The target was an anti-anti-sigma factor from Micromonosporaceae.

Target sequence: MTSTLPSSPPDSTVPHVRVEITDELDLDGLPEVAHVLDQVLALRPREVTIDLAGCRHVDAAAIALLLDVHRRLSRRDGTLTLSNPHPRIRRILDTAGVGATVPVVDSPRTPVRGRARVASGPR

Starting binder sequence: SLSELLIRLFSRLVSYLEETDSPRERRIIMEMLREIKEAILEEEDDEEIKRAVSRQYREVERKYGN

All structures and changes in binding described here were predicted computationally, and none was confirmed by measurement.

## Mutant 1: Arg8Glu

Arg8, in the binder's first helix, only grazed the target's Asp38. Introducing Arg8Glu decreased the predicted affinity for the target. The glutamate found no stable partner, and binder Arg12 lost its packing against target Arg72. A negative charge near Asp38 was probably unfavorable. The starting design remained the incumbent, the best design so far.

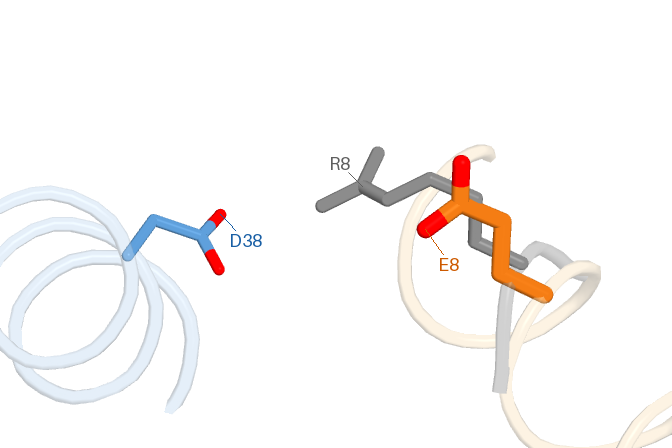
Arg8Glu near target Asp38, with the old side chain in gray, the new one in orange and target residues in blue. In every panel, a dashed line is a polar contact in that particular model; the text follows the consensus of the predictions, so the two can differ.

## Mutant 2: Arg12Lys + Tyr16Glu + Glu43Ile

Binder Arg12 formed a salt bridge with target Asp68 while lying against the like-charged Arg72. Tyr16 hydrogen-bonded to Asp68 and rested against it and target Arg71, whereas Glu43 had no consistent contact. The variant was predicted to bind far worse and was discarded. It could not be placed reliably on the target, so contacts offered no explanation, although losing the aromatic ring at position 16 may have contributed.

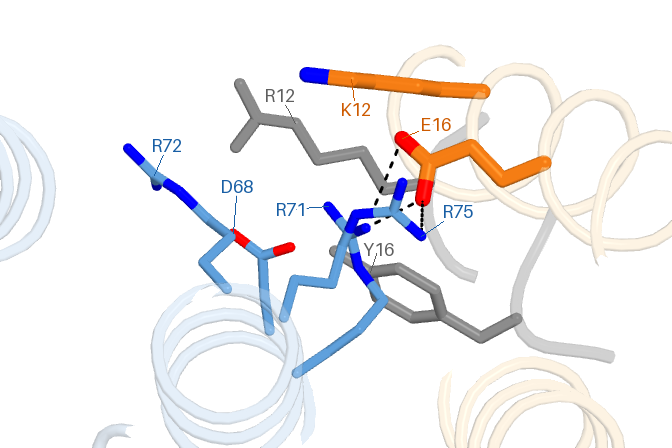
Arg12Lys + Tyr16Glu with target Asp68, Arg71, Arg72 and Arg75.

## Mutant 3: Leu2Lys

Leu2, near the start of the first helix, lay against the target's Leu27 and Pro31. Following Leu2Lys, the binder was expected to bind more strongly. The lysine still touched Leu27 and added a salt bridge to target Asp28, while binder Glu43 also came to rest on Leu27. Lysine probably suited this site because its hydrocarbon stem could cover a nonpolar surface while its charged tip reached the adjacent acid. This mutant became the incumbent.

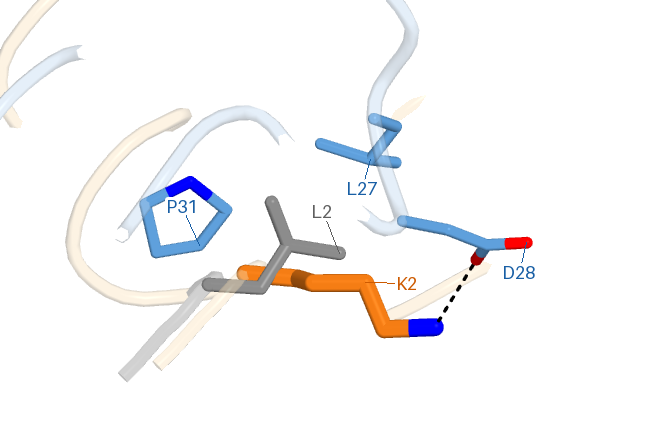
Leu2Lys with target Leu27, Asp28 and Pro31.

## Mutant 4: Glu25Met + Ile29Met + Ile36Tyr

In the binder's second helix, Glu25 formed a salt bridge with target Arg71, Ile29 brushed Leu67, and Ile36 sat against Ala61 and Ala64. Introducing these substitutions greatly decreased the predicted affinity, and the incumbent was kept. No trustworthy binding geometry emerged. Alanines let a neighboring helix approach closely, so tyrosine may have been too bulky at position 36, but its effect was not isolated.

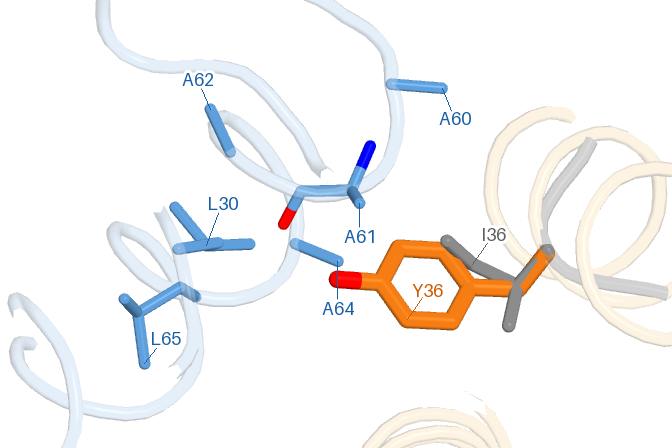
Ile36Tyr, with the variant superimposed on the earlier design's pose, near target Ala60, Ala61, Ala64 and Leu65.

## Mutant 5: Tyr16Trp

Binder Tyr16 contacted the target's Asp68 and Arg71, with a hydrogen bond to the former. The Tyr16Trp variant probably bound better, according to the prediction. Tryptophan gave up that hydrogen bond and instead lay against target Leu67, His70, Arg71 and Thr101. Binder Met32 gained contact with target Ala60, while Glu25 lost its salt bridge to Arg71. The broader ring apparently covered enough surface to outweigh both polar losses, and the substitution was carried forward.

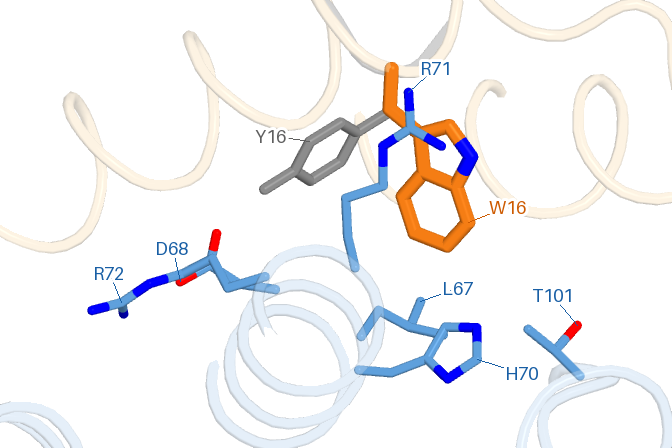
Tyr16Trp with target Leu67, Asp68, His70, Arg71 and Thr101.

## Mutant 6: Lys2Pro + Leu6Tyr + Arg24Leu

Binder Lys2 touched target Leu27 and Pro31 and paired with Asp28, Leu6 leaned on Leu27, and Arg24 grazed Ala100. Following these substitutions, the binder was predicted to bind much more weakly. Pro2 retained only Leu27, Tyr6 touched Leu27 and Ala61, and Leu24 remained peripheral. Binder Met32 and Glu43 lost contact with target Ala64 and Leu27, respectively. The missing salt bridge and the added bulk at position 6 were both plausible causes. None of the substitutions was kept.

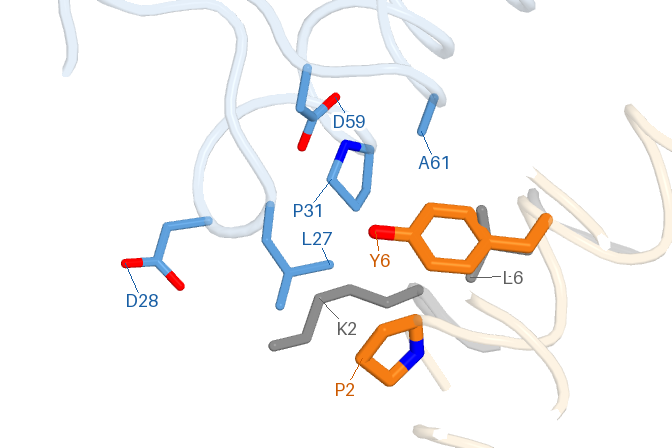
Lys2Pro + Leu6Tyr with target Leu27, Asp28, Pro31 and Ala61.

## Mutant 7: Leu9Phe + Trp16Glu + Ile36Phe

Binder Leu9 rested against target Ala64, Leu65 and Asp68, Trp16 covered the patch from Leu67 to Arg71 along with Thr101, and Ile36 met Ala61 and Ala64. Introducing this combination sharply decreased the computed affinity, leaving the incumbent in place. The complex was too uncertain for its contacts to be read. Crowding around target Ala64 by the phenylalanines could have been responsible, as could removal of the tryptophan.

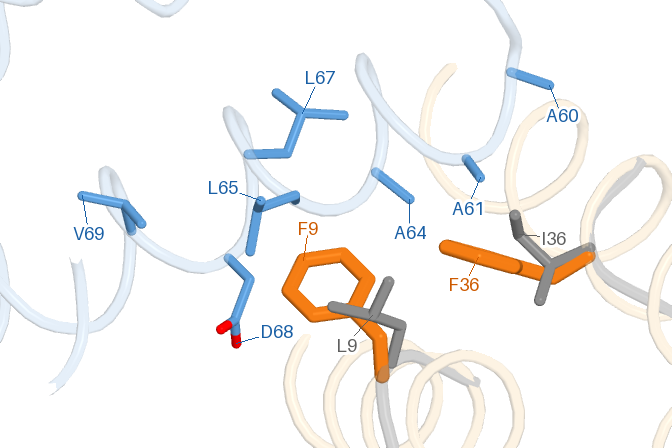
Leu9Phe + Ile36Phe, with the variant superimposed on the earlier design's pose, near target Ala61, Ala64, Leu65 and Asp68.

## Mutant 8: Lys2Ile + Glu19Tyr + Met32Leu

Binder Lys2 paired with target Asp28, Glu19 formed salt bridges with Arg71 and Arg75, and Met32 touched Ala60, Ile63 and Ala64. The variant was expected to bind far worse and was set aside. Ile2 kept only the nonpolar contacts with Leu27 and Pro31, Tyr19 had no lasting partner, and Leu32 lost Ala64. Binder Ile28 gained target Ala96, but Trp16, Ile36 and Glu43 all lost contacts. Removing charge pairs at both ends of the first helix was a likely, though unisolated, cause.

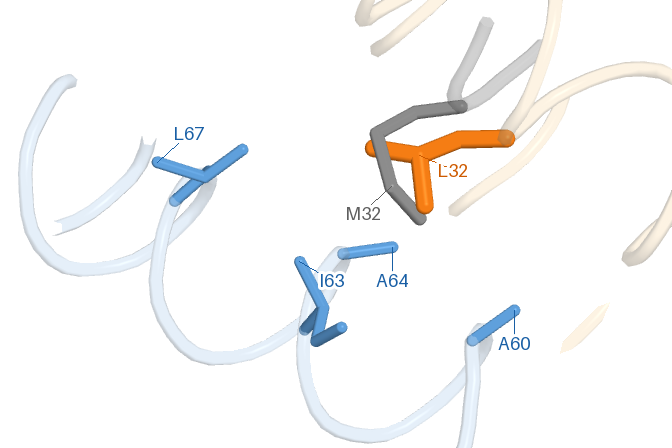
Met32Leu with target Ala60, Ile63, Ala64 and Leu67.

## Mutant 9: Arg12Val + Trp16Glu + Ile28Leu

Binder Arg12 paired with target Asp68 close to Arg72, Trp16 lay against Leu67, His70, Arg71 and Thr101, and Ile28 touched the loop residue Gly97. Following these substitutions, predicted binding was weaker, and the incumbent stood. Val12 contacted Leu67 and Asp68, Glu16 touched Leu67 and formed a salt bridge with Arg71, and Leu28 shifted to Thr95 and Ala96. Binder Arg8 now paired with target Asp68, but Glu19 lost Arg75, and Met32 and Ile36 both lost Ala64. The new charge pairs apparently did not make up for the lost interactions, including much of the tryptophan's packing.

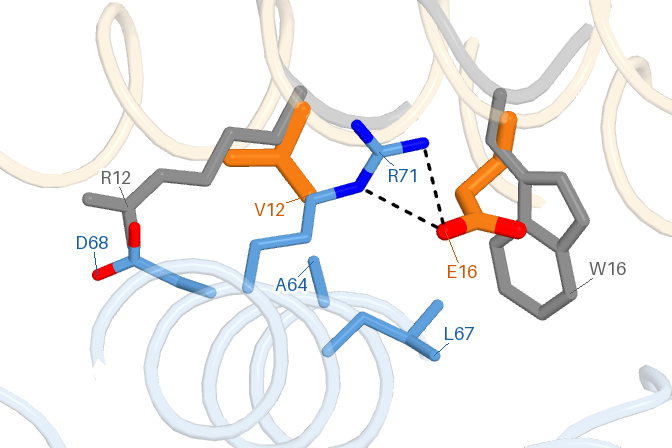
Arg12Val + Trp16Glu, with the old binder superimposed on the new pose, near target Leu67, Asp68 and Arg71.

## Mutant 10: Leu9Ile + Arg12Asn + Met32Thr

Binder Leu9 contacted target Ala64, Leu65 and Asp68, Arg12 sat between the attractive Asp68 and the repulsive Arg72, and Met32 touched Ala60, Ile63 and Ala64. Introducing these substitutions increased the predicted affinity. Ile9 kept the same partners, Asn12 hydrogen-bonded to Asp68, and Thr32 settled against Ala64 and Leu67. Binder Ile28 also gained Leu67, though Arg8 came near the like-charged target Arg72. Asparagine may have helped by engaging Asp68 without a positive charge, but no substitution could be credited individually. All three passed into the new incumbent.

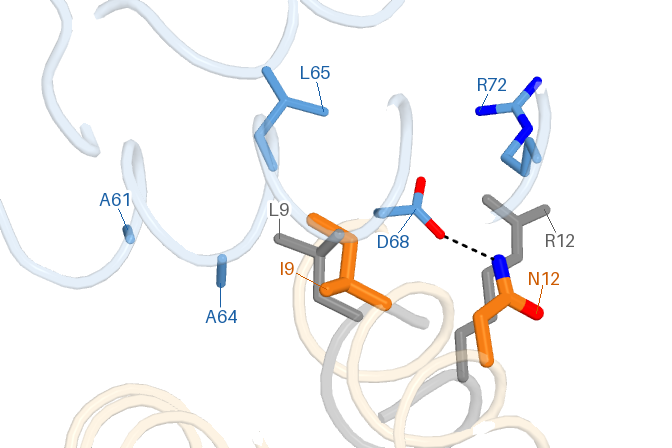
Leu9Ile + Arg12Asn with target Ala64, Leu65, Asp68 and Arg72.

## Mutant 11: Thr32Phe

Binder Thr32 lay against the target's Ala64 and Leu67. The Thr32Phe variant was predicted to bind about equally well. The ring kept both partners and reached target Ala60, Ile63 and Ala96, while binder Ile36 regained Ala61. The site evidently had room for a large side chain, but the contacts did not explain why wider coverage brought no gain. Threonine was retained.

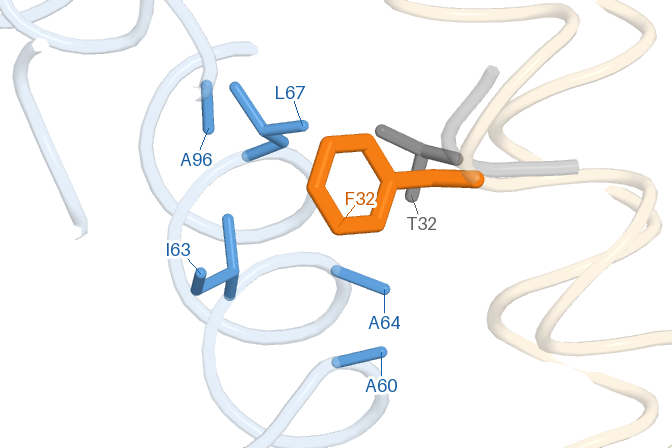
Thr32Phe with target Ala60, Ile63, Ala64, Leu67 and Ala96.

## Mutant 12: Glu43Arg

Glu43, late in the binder's second helix, touched the target's Leu27. Following Glu43Arg, the binder was expected to bind about as strongly as before. Arginine made the same contact, and binder Lys2 added packing against target Asp28. Tolerance of a charge reversal suggested that the contact relied on the side chain's hydrocarbon portion. The incumbent was unchanged.

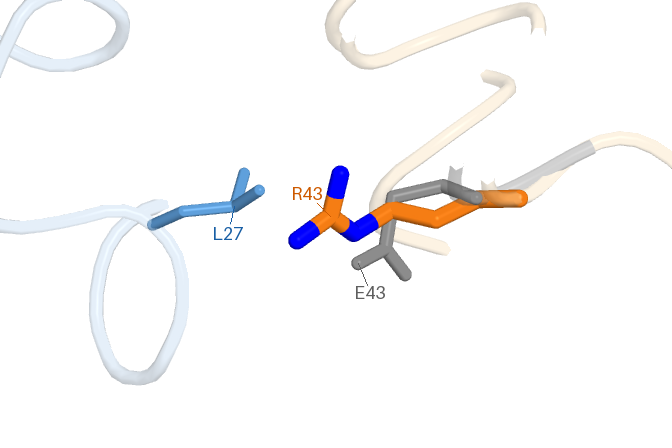
Glu43Arg beside target Leu27.

## Mutant 13: Leu6Phe

Binder Leu6 rested on the target's Leu27. Introducing Leu6Phe decreased the computed affinity, so leucine stayed. The ring touched both Leu27 and Ala61, binder Arg8 paired with target Asp68, and binder Leu13 reached Leu67. These added contacts did not account for the decline. Together with the earlier mutant carrying Tyr6, however, the result suggested that an aromatic ring fitted this space poorly.

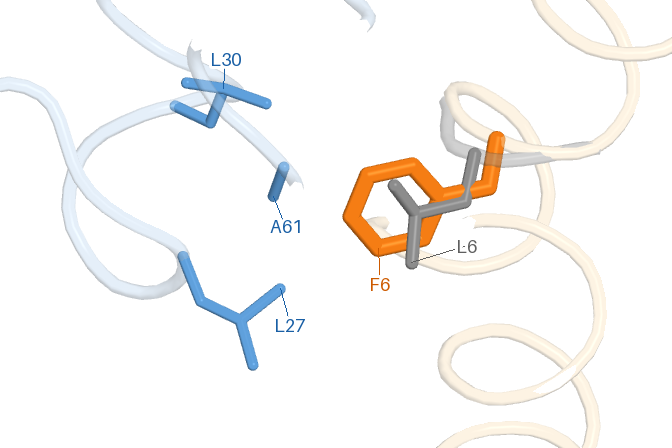
Leu6Phe with target Leu27, Leu30 and Ala61.

## Mutant 14: Ile36Leu

In the incumbent, Ile36 contacted the target's Ala64. The Ile36Leu variant probably bound about equally, as modelled, and was not adopted. Leucine preserved the contact. Branching therefore seemed unimportant at this size, whereas the larger tyrosine and phenylalanine had appeared here only in combinations with much weaker predicted binding.

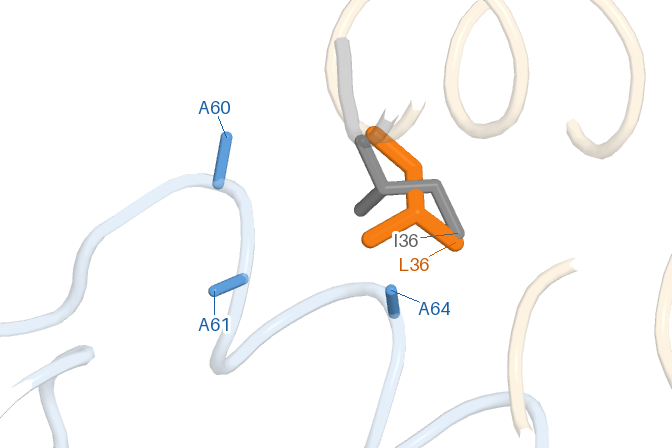
Ile36Leu with target Ala60, Ala61 and Ala64.

## Mutant 15: Ile28Val

Binder Ile28 lay against target Leu67 and Gly97. Following Ile28Val, predicted binding was about as strong as before. Valine reached both residues, which suggested that isoleucine's extra carbon contributed little. The incumbent kept Ile28.

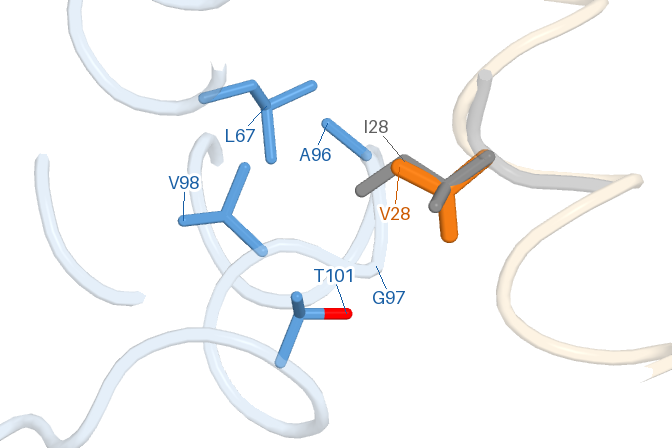
Ile28Val with target Leu67, Ala96, Gly97 and Thr101.

## Mutant 16: Leu5Phe

Binder Leu5 sat against Leu30, Pro31 and Ala34 on a target helix. Introducing Leu5Phe decreased the predicted affinity, and the mutant was dropped. Phenylalanine kept those partners and added Leu27 and Leu65. Binder Asn12, Leu13 and Ile36 also gained contacts, but Lys2 lost target Pro31. The ring may have shifted the first helix out of its preferred seating, a reminder that touching more residues need not mean fitting better.

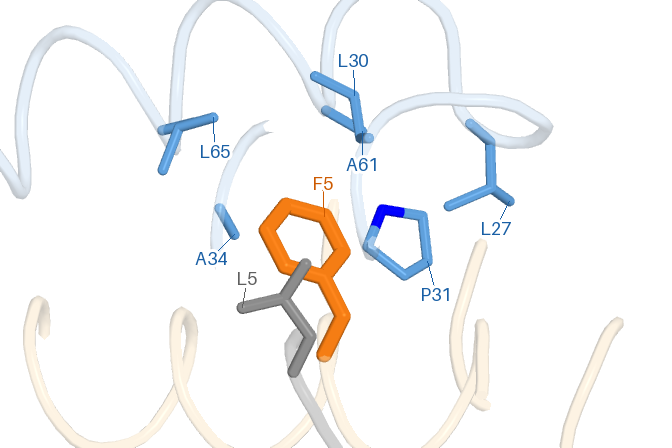
Leu5Phe with target Leu27, Leu30, Pro31, Ala34 and Leu65.

## Mutant 17: Leu5Phe + Arg8Gln + Arg24Gln

Binder Leu5 contacted target Leu30, Pro31 and Ala34, Arg8 formed a salt bridge with Asp38 while lying near Arg72, and Arg24 touched Ala100. The variant was predicted to bind worse and did not replace the incumbent. Phe5 made the same contacts as in the single mutant, Lys2 again lost Pro31, and neither glutamine engaged the target consistently. Binder Asn12 gained a backbone hydrogen bond with target Arg71. Since Leu5Phe was unfavorable alone, it may have sufficed to cause the decline, leaving the glutamines' effect uncertain.

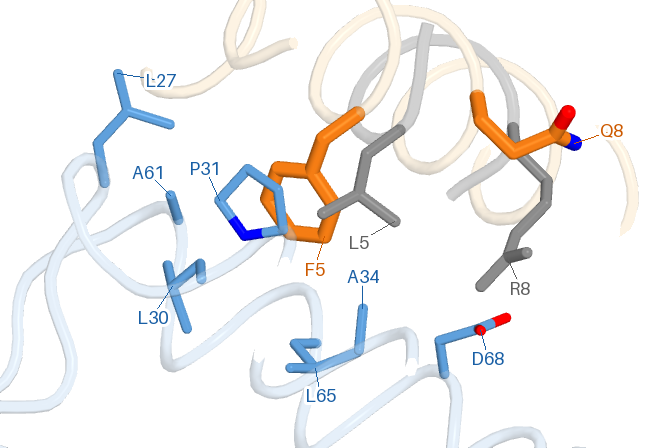
Leu5Phe + Arg8Gln with target Leu27, Leu30, Pro31, Ala34, Leu65 and Asp68.

## Mutant 18: Glu43Met

Binder Glu43 leaned against the target's Leu27. Following Glu43Met, the binder was expected to bind about as strongly as before, and glutamate was retained. Methionine reproduced the contact. With acidic, basic and nonpolar side chains performing alike as single variants, this position appeared to contribute little specificity.

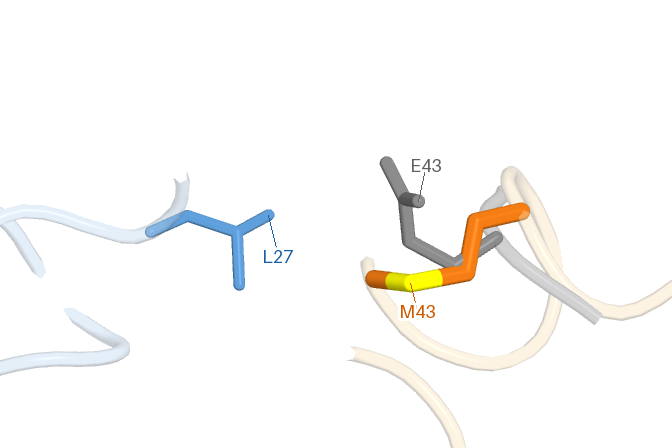
Glu43Met beside target Leu27.

## Mutant 19: Thr32Val

Binder Thr32 contacted target Ala64 and Leu67. Introducing Thr32Val left the predicted affinity essentially unchanged, so the incumbent stood. Valine, similar in shape but lacking the hydroxyl, kept both contacts, although binder Ile28 lost target Leu67. The hydroxyl was thus probably dispensable.

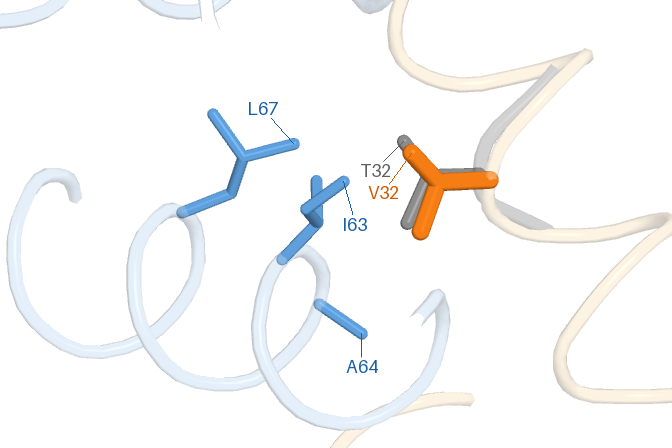
Thr32Val with target Ile63, Ala64 and Leu67.

## The resulting design and the target's preferences

The best design was mutant 10, which carried Leu2Lys + Leu9Ile + Arg12Asn + Tyr16Trp + Met32Thr. Its interface was modelled with confidence, and it was predicted to bind far better than the starting design.

Final binder sequence: SKSELLIRIFSNLVSWLEETDSPRERRIIMETLREIKEAILEEEDDEEIKRAVSRQYREVERKYGN

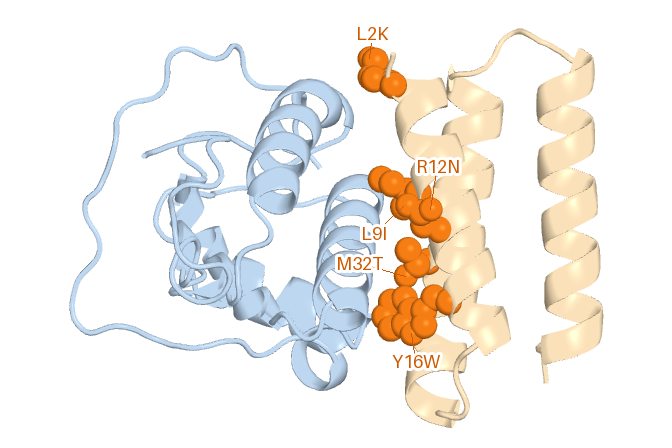
The whole final complex, with the target in pale blue, the binder in pale orange and the side chains that differ from the start as orange spheres.

The predictions favored a first helix with an aliphatic center and well-matched polar residues around it. The clearest individual gains came from binder Lys2, which combined packing on target Leu27 and Pro31 with a salt bridge to Asp28, and from Trp16, which covered Leu67, His70, Arg71 and Thr101. Between them, leucine was preferred to phenylalanine at positions 5 and 6, facing the target's Leu27 to Ala34 segment. Ile9 against Ala64 and Leu65 and a neutral Asn12 bonded to Asp68 were favored as part of a combination. Binder Arg8 near target Asp38 and Glu19 near Arg71 and Arg75 supplied complementary charges, though only Arg8 was tested alone.

The second helix was more permissive in the models. Isoleucine or valine served at position 28 against target Leu67 and Gly97, and isoleucine or leucine at position 36 against Ala64. Position 32 accepted threonine, valine or phenylalanine, and position 43 accepted long side chains of either charge or none.

The predictions argued against phenylalanine at positions 5 and 6 and glutamate at position 8. With less certainty, because the evidence came from combined substitutions, they also disfavored aromatic rings at positions 9 and 36, glutamate at position 16, and loss of the salt bridges at positions 2 and 19.